Fitting a minibinder to a cysteine dioxygenase

How does a small helical protein grip a sheet whose exposed face mixes oily side chains with charged ones? It has to cover the oily surface without cutting the charges off from water or a partner. That is the problem posed by this site on cysteine dioxygenase from a Candidatus Vogelbacteria bacterium. All structures and binding effects here are computed, and none is measured.

Target sequence: MSCKPKRKVLFKNPDIVIFTLTWQPGDRGTIHRHSGSHMSLTKVLRGQIIETHFDKATDKYVESSSQFYSAGQVVQDGGLDAHRLSNGSNDITVTLHTEMPPMNEIQIPNEKIILWHKPITQPHT

Starting binder, 65 residues in three helices: NKKKIKKALEKILDLVEKYYVKLEEEFGIKDIDEDELWDVLQKPGKKSFKKLKKQINKLVKKAKQ

Computed backbone of the complex, before any changes:
């Protein structure tokens, strides 16, 4: 069973890539950063997307904020900060992505990620 | 330069979205399978897809000037 969205490339050349992602309920993208300057715009065609940001602190990446985007809204990504996209709805979400130029994603290893919603562990005596 | 690129991408998003909405209206695709979507976009005789490609290339070229 895949928890990752399904990707469909619509158009690609050395200067631009255009693709859709189809997100089932519960689907999440990778936590990643981009390896250089680029411009990426992502439009939500259906459903909702949650963009979660991660700030680098020493040798870890710490969850810092999240934003919701509904159908018709555009997520701009041209920075170097680590982030994750995930389906924010209980139904299918579809996003349309444009990247100029096409970019490589650098995945952040799970052991370097700190989520701010970690369960509170009670100390024992 | 980033402003010109962003503007081009905004126009490209609008163009491709219009095409995508037409696909849903004509074919009723709700759970879009990756292979089915690409096959529909590449169907023989679909002149609107060829026109879309030309418009995309023009916008990219203009943004790089």
């Amino acid at each position: 069973m895949s928890c990752k969205p399904k990707r469909k490339v619509l158009f690609k050349n050395p200067d631009i890539v255009i693709f859709t992602l189809t997100w089932q309920p519960g689907d999440r993208g990778t936590i990643h950063r981009h390896s250089g300057s680029h411009m990426s715009l992502t439009k939500v065609l259906r459903g909702q997307i949650i963009e979660t940001h991660f700030d680098k602190a020493t040798d870890k990446y710490v969850e810092s904020s999240s934003q919701f985007y509904s159908a018709g809204q555009v997520v701009q990504d041209g920075g170097l900060d680590a982030h994750r996209l995930s389906n924010g709805s209980n139904d299918i979400t579809v996003t349309l992505h444009t990247e100029m130029p096409p970019m490589n994603e650098i995945q952040i290893p799970n052991e370097k990620i700190i989520l701010w919603h970690k369960p509170i562990t009670q100390p024992h005596t | 330069n980033k402003k010109k690129i962003k503007k081009a991408l905004e126009k490209i998003l609008d163009l491709v979205e219009k095409y995508y909405v037409k696909l849903e209206e004509e074919f009723g695709i709700k759970d879009i399978d990756e292979d089915e979507l690409w096959d529909v976009l590449q169907k023989p005789g679909k002149k609107s897809f060829k026109k879309l490609k030309k418009q995309i290339n023009k916008l990219v070229k203009k943004a790089k000037q």

Each step makes replacements in the parent sequence, the best design up to that point, and is compared with it.

Step 1. Binder K2 rests on target M39, binder I32 has no steady contact, and binder N57 grazes target F11 and N13. What is the verdict on K2R+I32M+N57E?

Prediction: Beneficial, and this becomes the parent sequence. R2 keeps M39 and hydrogen bonds to the target backbone at G36 and H38. The M32 backbone bonds to target K8, and E57 lies against F11. Any of these additions could explain the gain.

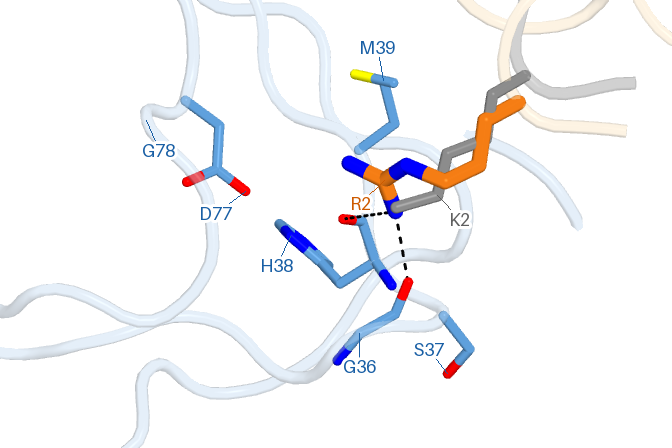
K2R near target G36, H38 and M39, with the old side chain gray, the new one orange and target residues blue. Throughout, dashed lines are the polar contacts of just the one model drawn; the description keeps to bonds found in a majority of the models.

Step 2. Binder E17 touches target K43 and L45, forming a salt bridge with the lysine. Is E17D harmful or helpful?

Prediction: Roughly neutral, so the parent stays. The shorter acid still reaches K43 and L45, which suggests some freedom in length here.

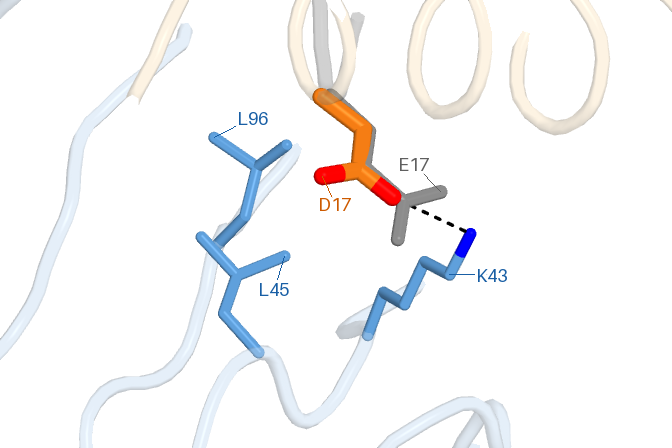
E17D beside target K43 and L45.

Step 3. Binder L13 sits among target L41, K43, V74, L96 and T98. Binder D14 brushes K43, and binder L37 meets target K8 and L10. Does L13W+D14W+L37G bind more tightly than the parent?

Prediction: No, binding is far weaker. No reliable pose emerges, so there are no new contacts to read. The tryptophans may crowd the sheet, while glycine removes packing and may loosen helix 2.

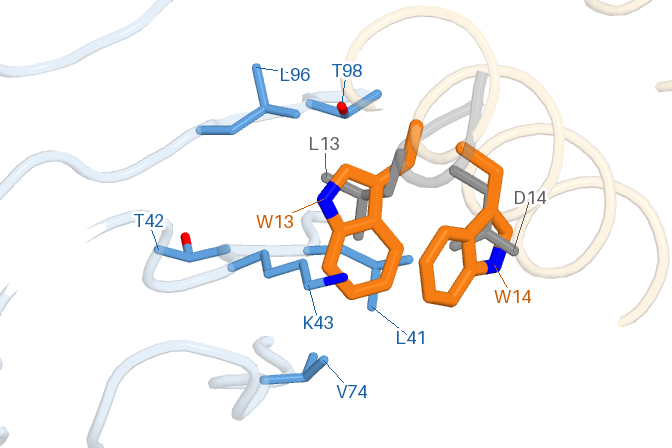
L13W and D14W near target L41, K43, V74 and L96.

Step 4. Binder I5 covers target M39 and M100, binder L13 occupies its patch around target L41, and binder A63 skims M100. Assume I5S+L13M+A63V is introduced. Does binding drop?

Prediction: Yes, it drops. S5 has no steady contact, M13 reaches target T42 but leaves V74 and L96, and V63 still only skims M100. Binder R2 and K64 also lose contacts. Poorer coverage of oily surface is a likely cause.

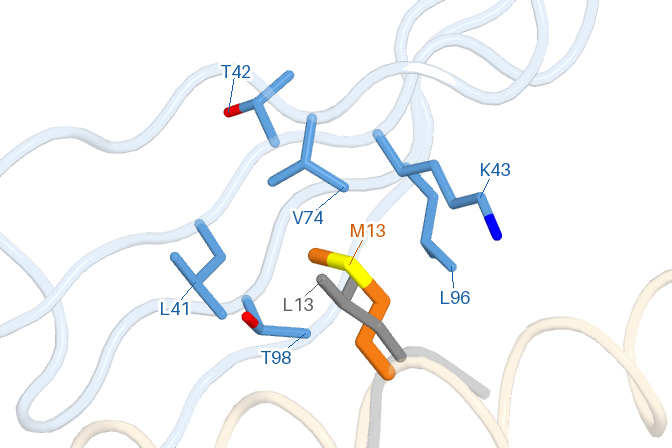
L13M among target L41, T42, K43 and T98.

Step 5. Binder E24, in helix 1, makes no lasting contact with the target. How does E24K compare with the parent in affinity?

Prediction: It outperforms the parent and is carried forward. K24 lies near target R46, a like charge, so its own contact does not explain the gain. However, binder E34 now pairs with R46 and touches target V94, and binder D35 meets target K6. The benefit may be indirect, through a better placed helix 2.

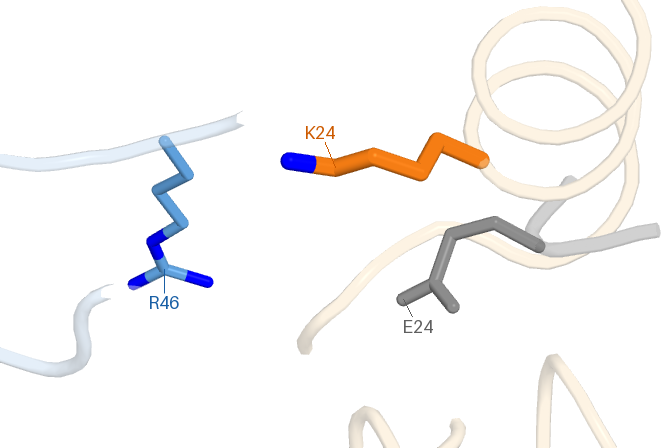
E24K near target R46.

Step 6. Binder K64 lies against target D15 and M100, with a salt bridge to the aspartate. What is the verdict on K64L?

Prediction: Neutral, and lysine stays. Leucine keeps the packing without the bridge. Perhaps this charge pair adds little, or the oilier side chain makes up for it.

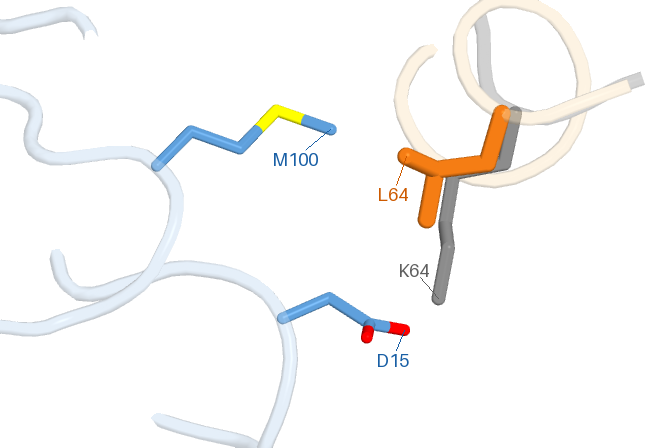
K64L beside target D15 and M100.

Step 7. Binder R2 touches target M39 and bonds to the H38 backbone, binder D39 pairs with target K8, and binder A63 grazes target M100. Does R2H+D39Q+A63L help or harm the complex?

Prediction: It harms it. H2 keeps only M39, and uncharged Q39 hardly reaches K8. L63 gains M100 as binder K64 loses it. The missing polar links plausibly outweigh this exchange.

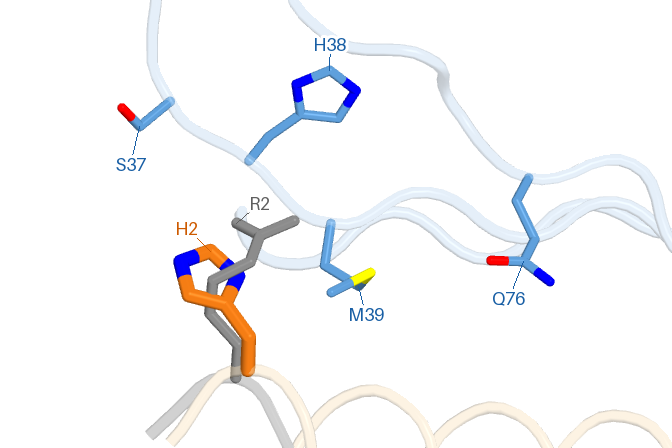
R2H near target H38 and M39.

Step 8. Binder K53, in helix 3, leans on target F11. Does K53L tighten binding?

Prediction: No, binding is essentially unchanged, and the parent stands. Leucine also leans on F11, suggesting that the ring needs a hydrocarbon neighbour, which the stem of lysine already supplies.

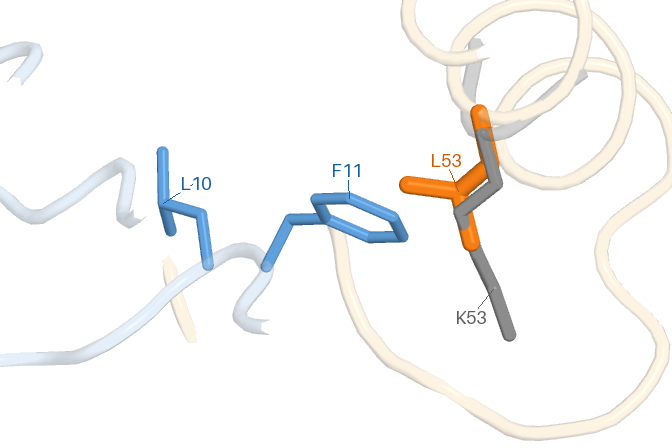
K53L beside target L10 and F11.

Step 9. Binder L9 contacts target M39, L41, T98 and M100. Binder E34 touches target T22 and V94 and pairs with R46, while binder V60 meets target D15, I16 and M100. If L9V+E34M+V60I is introduced, does binding fall?

Prediction: Yes, it falls. V9 and I60 keep the same neighbours. M34 touches target T20 and V94 but cannot pair with R46, which turns to binder D31. Binder L13 loses target V74, and binder W38 loses T20. The lost E34 bridge or an altered fit could be responsible.

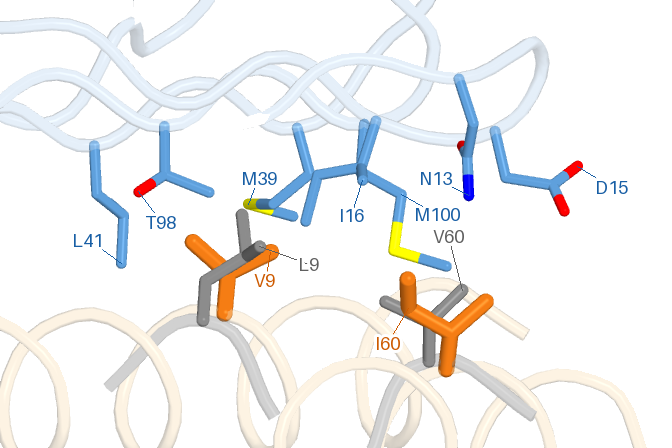
L9V and V60I near target I16, M39, L41 and M100.

Step 10. Binder L13 fills its largely oily patch, binder Q42 touches target L10 and bonds to the V9 backbone, and binder K64 pairs with target D15. How does L13R+Q42E+K64R measure up to the parent?

Prediction: It falls short. R13 touches only target K43, and binder D14 loses its bridge to that lysine. E42 merely brushes target K8 and V9, while R64 keeps the old contacts. The likeliest cost is uncovering the patch and putting a positive charge beside K43.

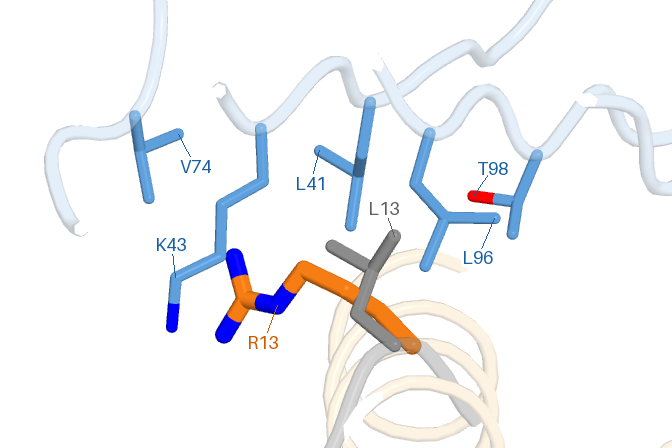
L13R near target L41, K43 and L96.

Step 11. Binder V16 rests on target L96. What is the verdict on V16I?

Prediction: Neutral, so valine remains. Isoleucine adds contact with target I18, and binder L41 settles against target L10. There seems to be room for another carbon, but little reward.

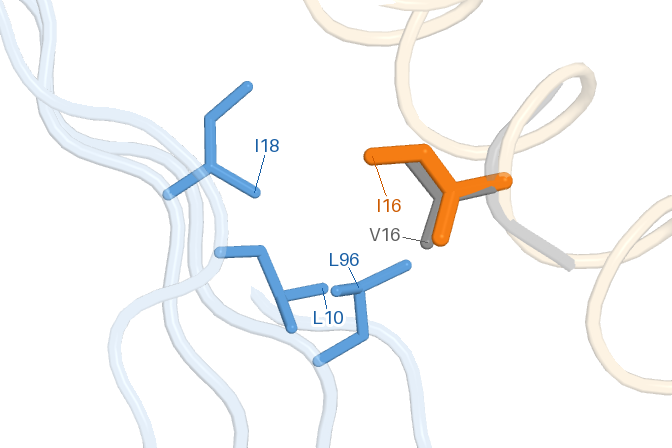
V16I near target I18 and L96.

Step 12. Binder L13 spans the patch around target L41 and L96, binder E57 touches target F11, and binder V60 covers target D15, I16 and M100. Is L13V+E57R+V60P helpful or harmful?

Prediction: Harmful. The shorter V13 misses target V74 and T98, and neither R57 nor P60 holds a steady contact. Binder K64 loses its bridge and its M100 contact, possibly because proline distorts helix 3. New contacts by binder E10, W38 and L59 apparently do not compensate.

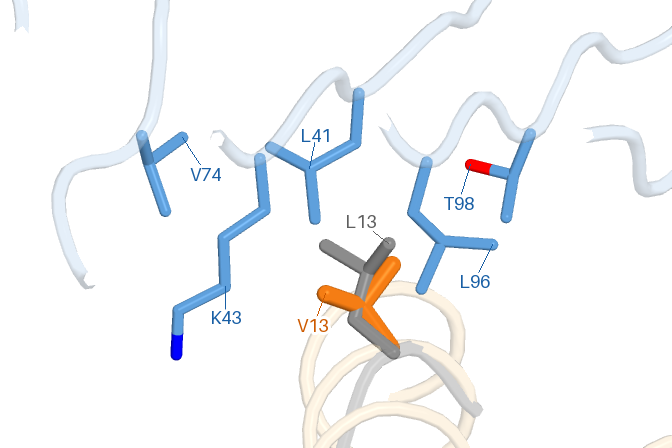
L13V among target L41, K43 and L96.

Step 13. Binder K3 has no steady target contact, and binder E17 meets target K43 and L45. Does K3R+E17D bind more tightly?

Prediction: No, binding is about the same, and neither replacement is kept. R3 finds no partner, and D17 again preserves the bridge to K43, in agreement with step 2.

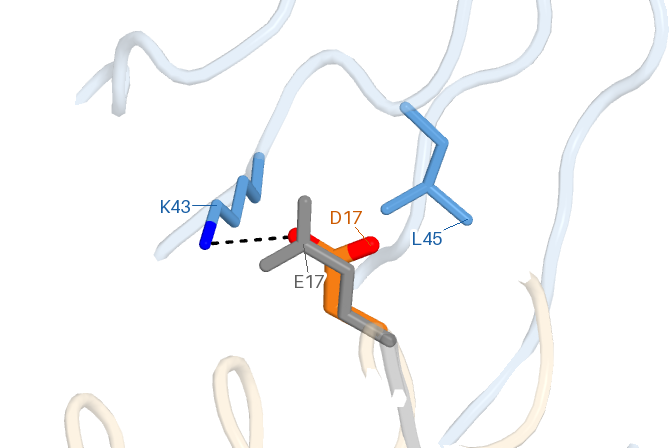
E17D with target K43 and L45.

Step 14. Binder L9 sits between target M39, L41, T98 and M100. Binder D35 touches target K6 and K8, pairing with the former, and binder F49 grazes target L10. Suppose L9W+D35E+F49W is introduced. Does binding drop?

Prediction: Yes, by a large margin. W9 adds target I16, W49 lies on L10, and E35 keeps K6 but leaves K8. Binder K64 loses M100. These contacts hardly explain so large a fall, though tryptophan may be too bulky for position 9.

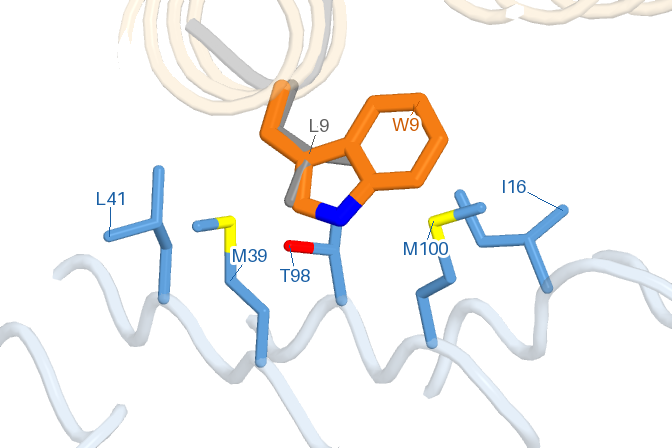
L9W among target I16, M39, L41, T98 and M100.

Step 15. Binder I29, in a loop, has no steady contact, while binder Q42 touches target L10 and bonds to the V9 backbone. How does I29L+Q42I compare with the parent?

Prediction: It outperforms the parent and takes its place. I42 gives up the hydrogen bond and packs against target K8 and L10, and binder D35 gains a bridge to K8. Oily packing may suit this strand, although L29, still without a contact, could contribute through the fold.

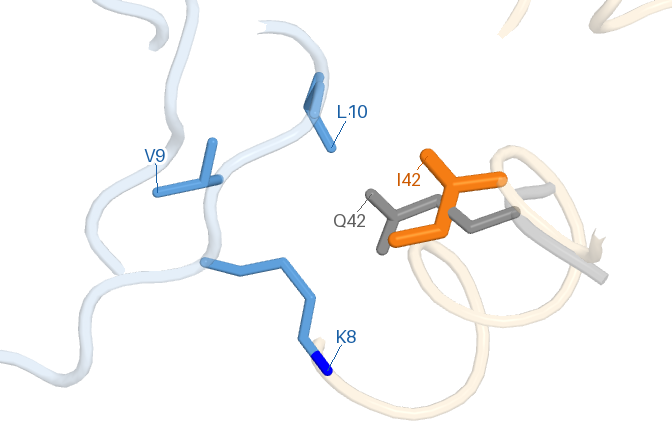
Q42I beside target K8, V9 and L10.

Step 16. Binder L41 only just reaches target L10. What is the verdict on L41W?

Prediction: Detrimental, so leucine stays. Tryptophan makes fuller contact with L10, which leaves the loss unexplained. Its bulk might disturb the binder's own helices.

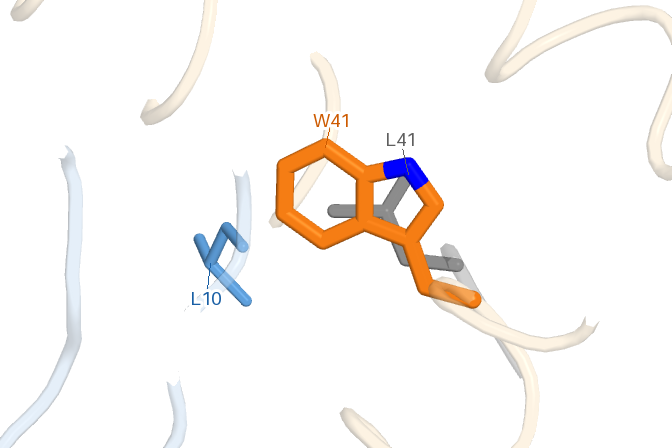
L41W beside target L10.

The best design is that of step 15, carrying K2R+E24K+I29L+I32M+Q42I+N57E. It has a confidently modelled interface and is predicted to bind far better than the start.

Final binder: NRKKIKKALEKILDLVEKYYVKLKEEFGLKDMDEDELWDVLIKPGKKSFKKLKKQIEKLVKKAKQ

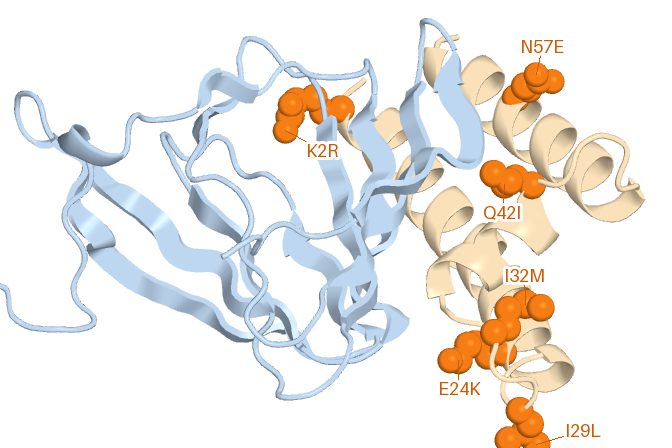
The final complex, with the target pale blue, the binder pale orange and changed side chains as orange spheres.

What does this target want? The predictions favor an aliphatic stripe on helix 1, with binder I5, L9, L13 and V16 covering target M39, L41, V74, L96, T98 and M100. Leucine looks best at 9 and 13, although every alternative came with other replacements. Binder W38 and I42 cover target K8 and L10, while binder I56 and V60 cover target F11, I18 and I16.

Around this core, the predictions favor acids facing the target's positive charges: binder D14 and E17 at K43, E34 at R46, D35 at K6 and K8, and D39 at K8. Binder position 24 does better with lysine than glutamate, probably indirectly. Position 17 accepts either acid, 16 accepts valine or isoleucine, and 53 and 64 accept lysine or leucine.

The modelled results argue against tryptophan at binder position 41 and, less directly, against tryptophan at 9 or 13, serine at 5, arginine at 13, glycine at 37, proline at 60, and removing the charge at 34 or 39.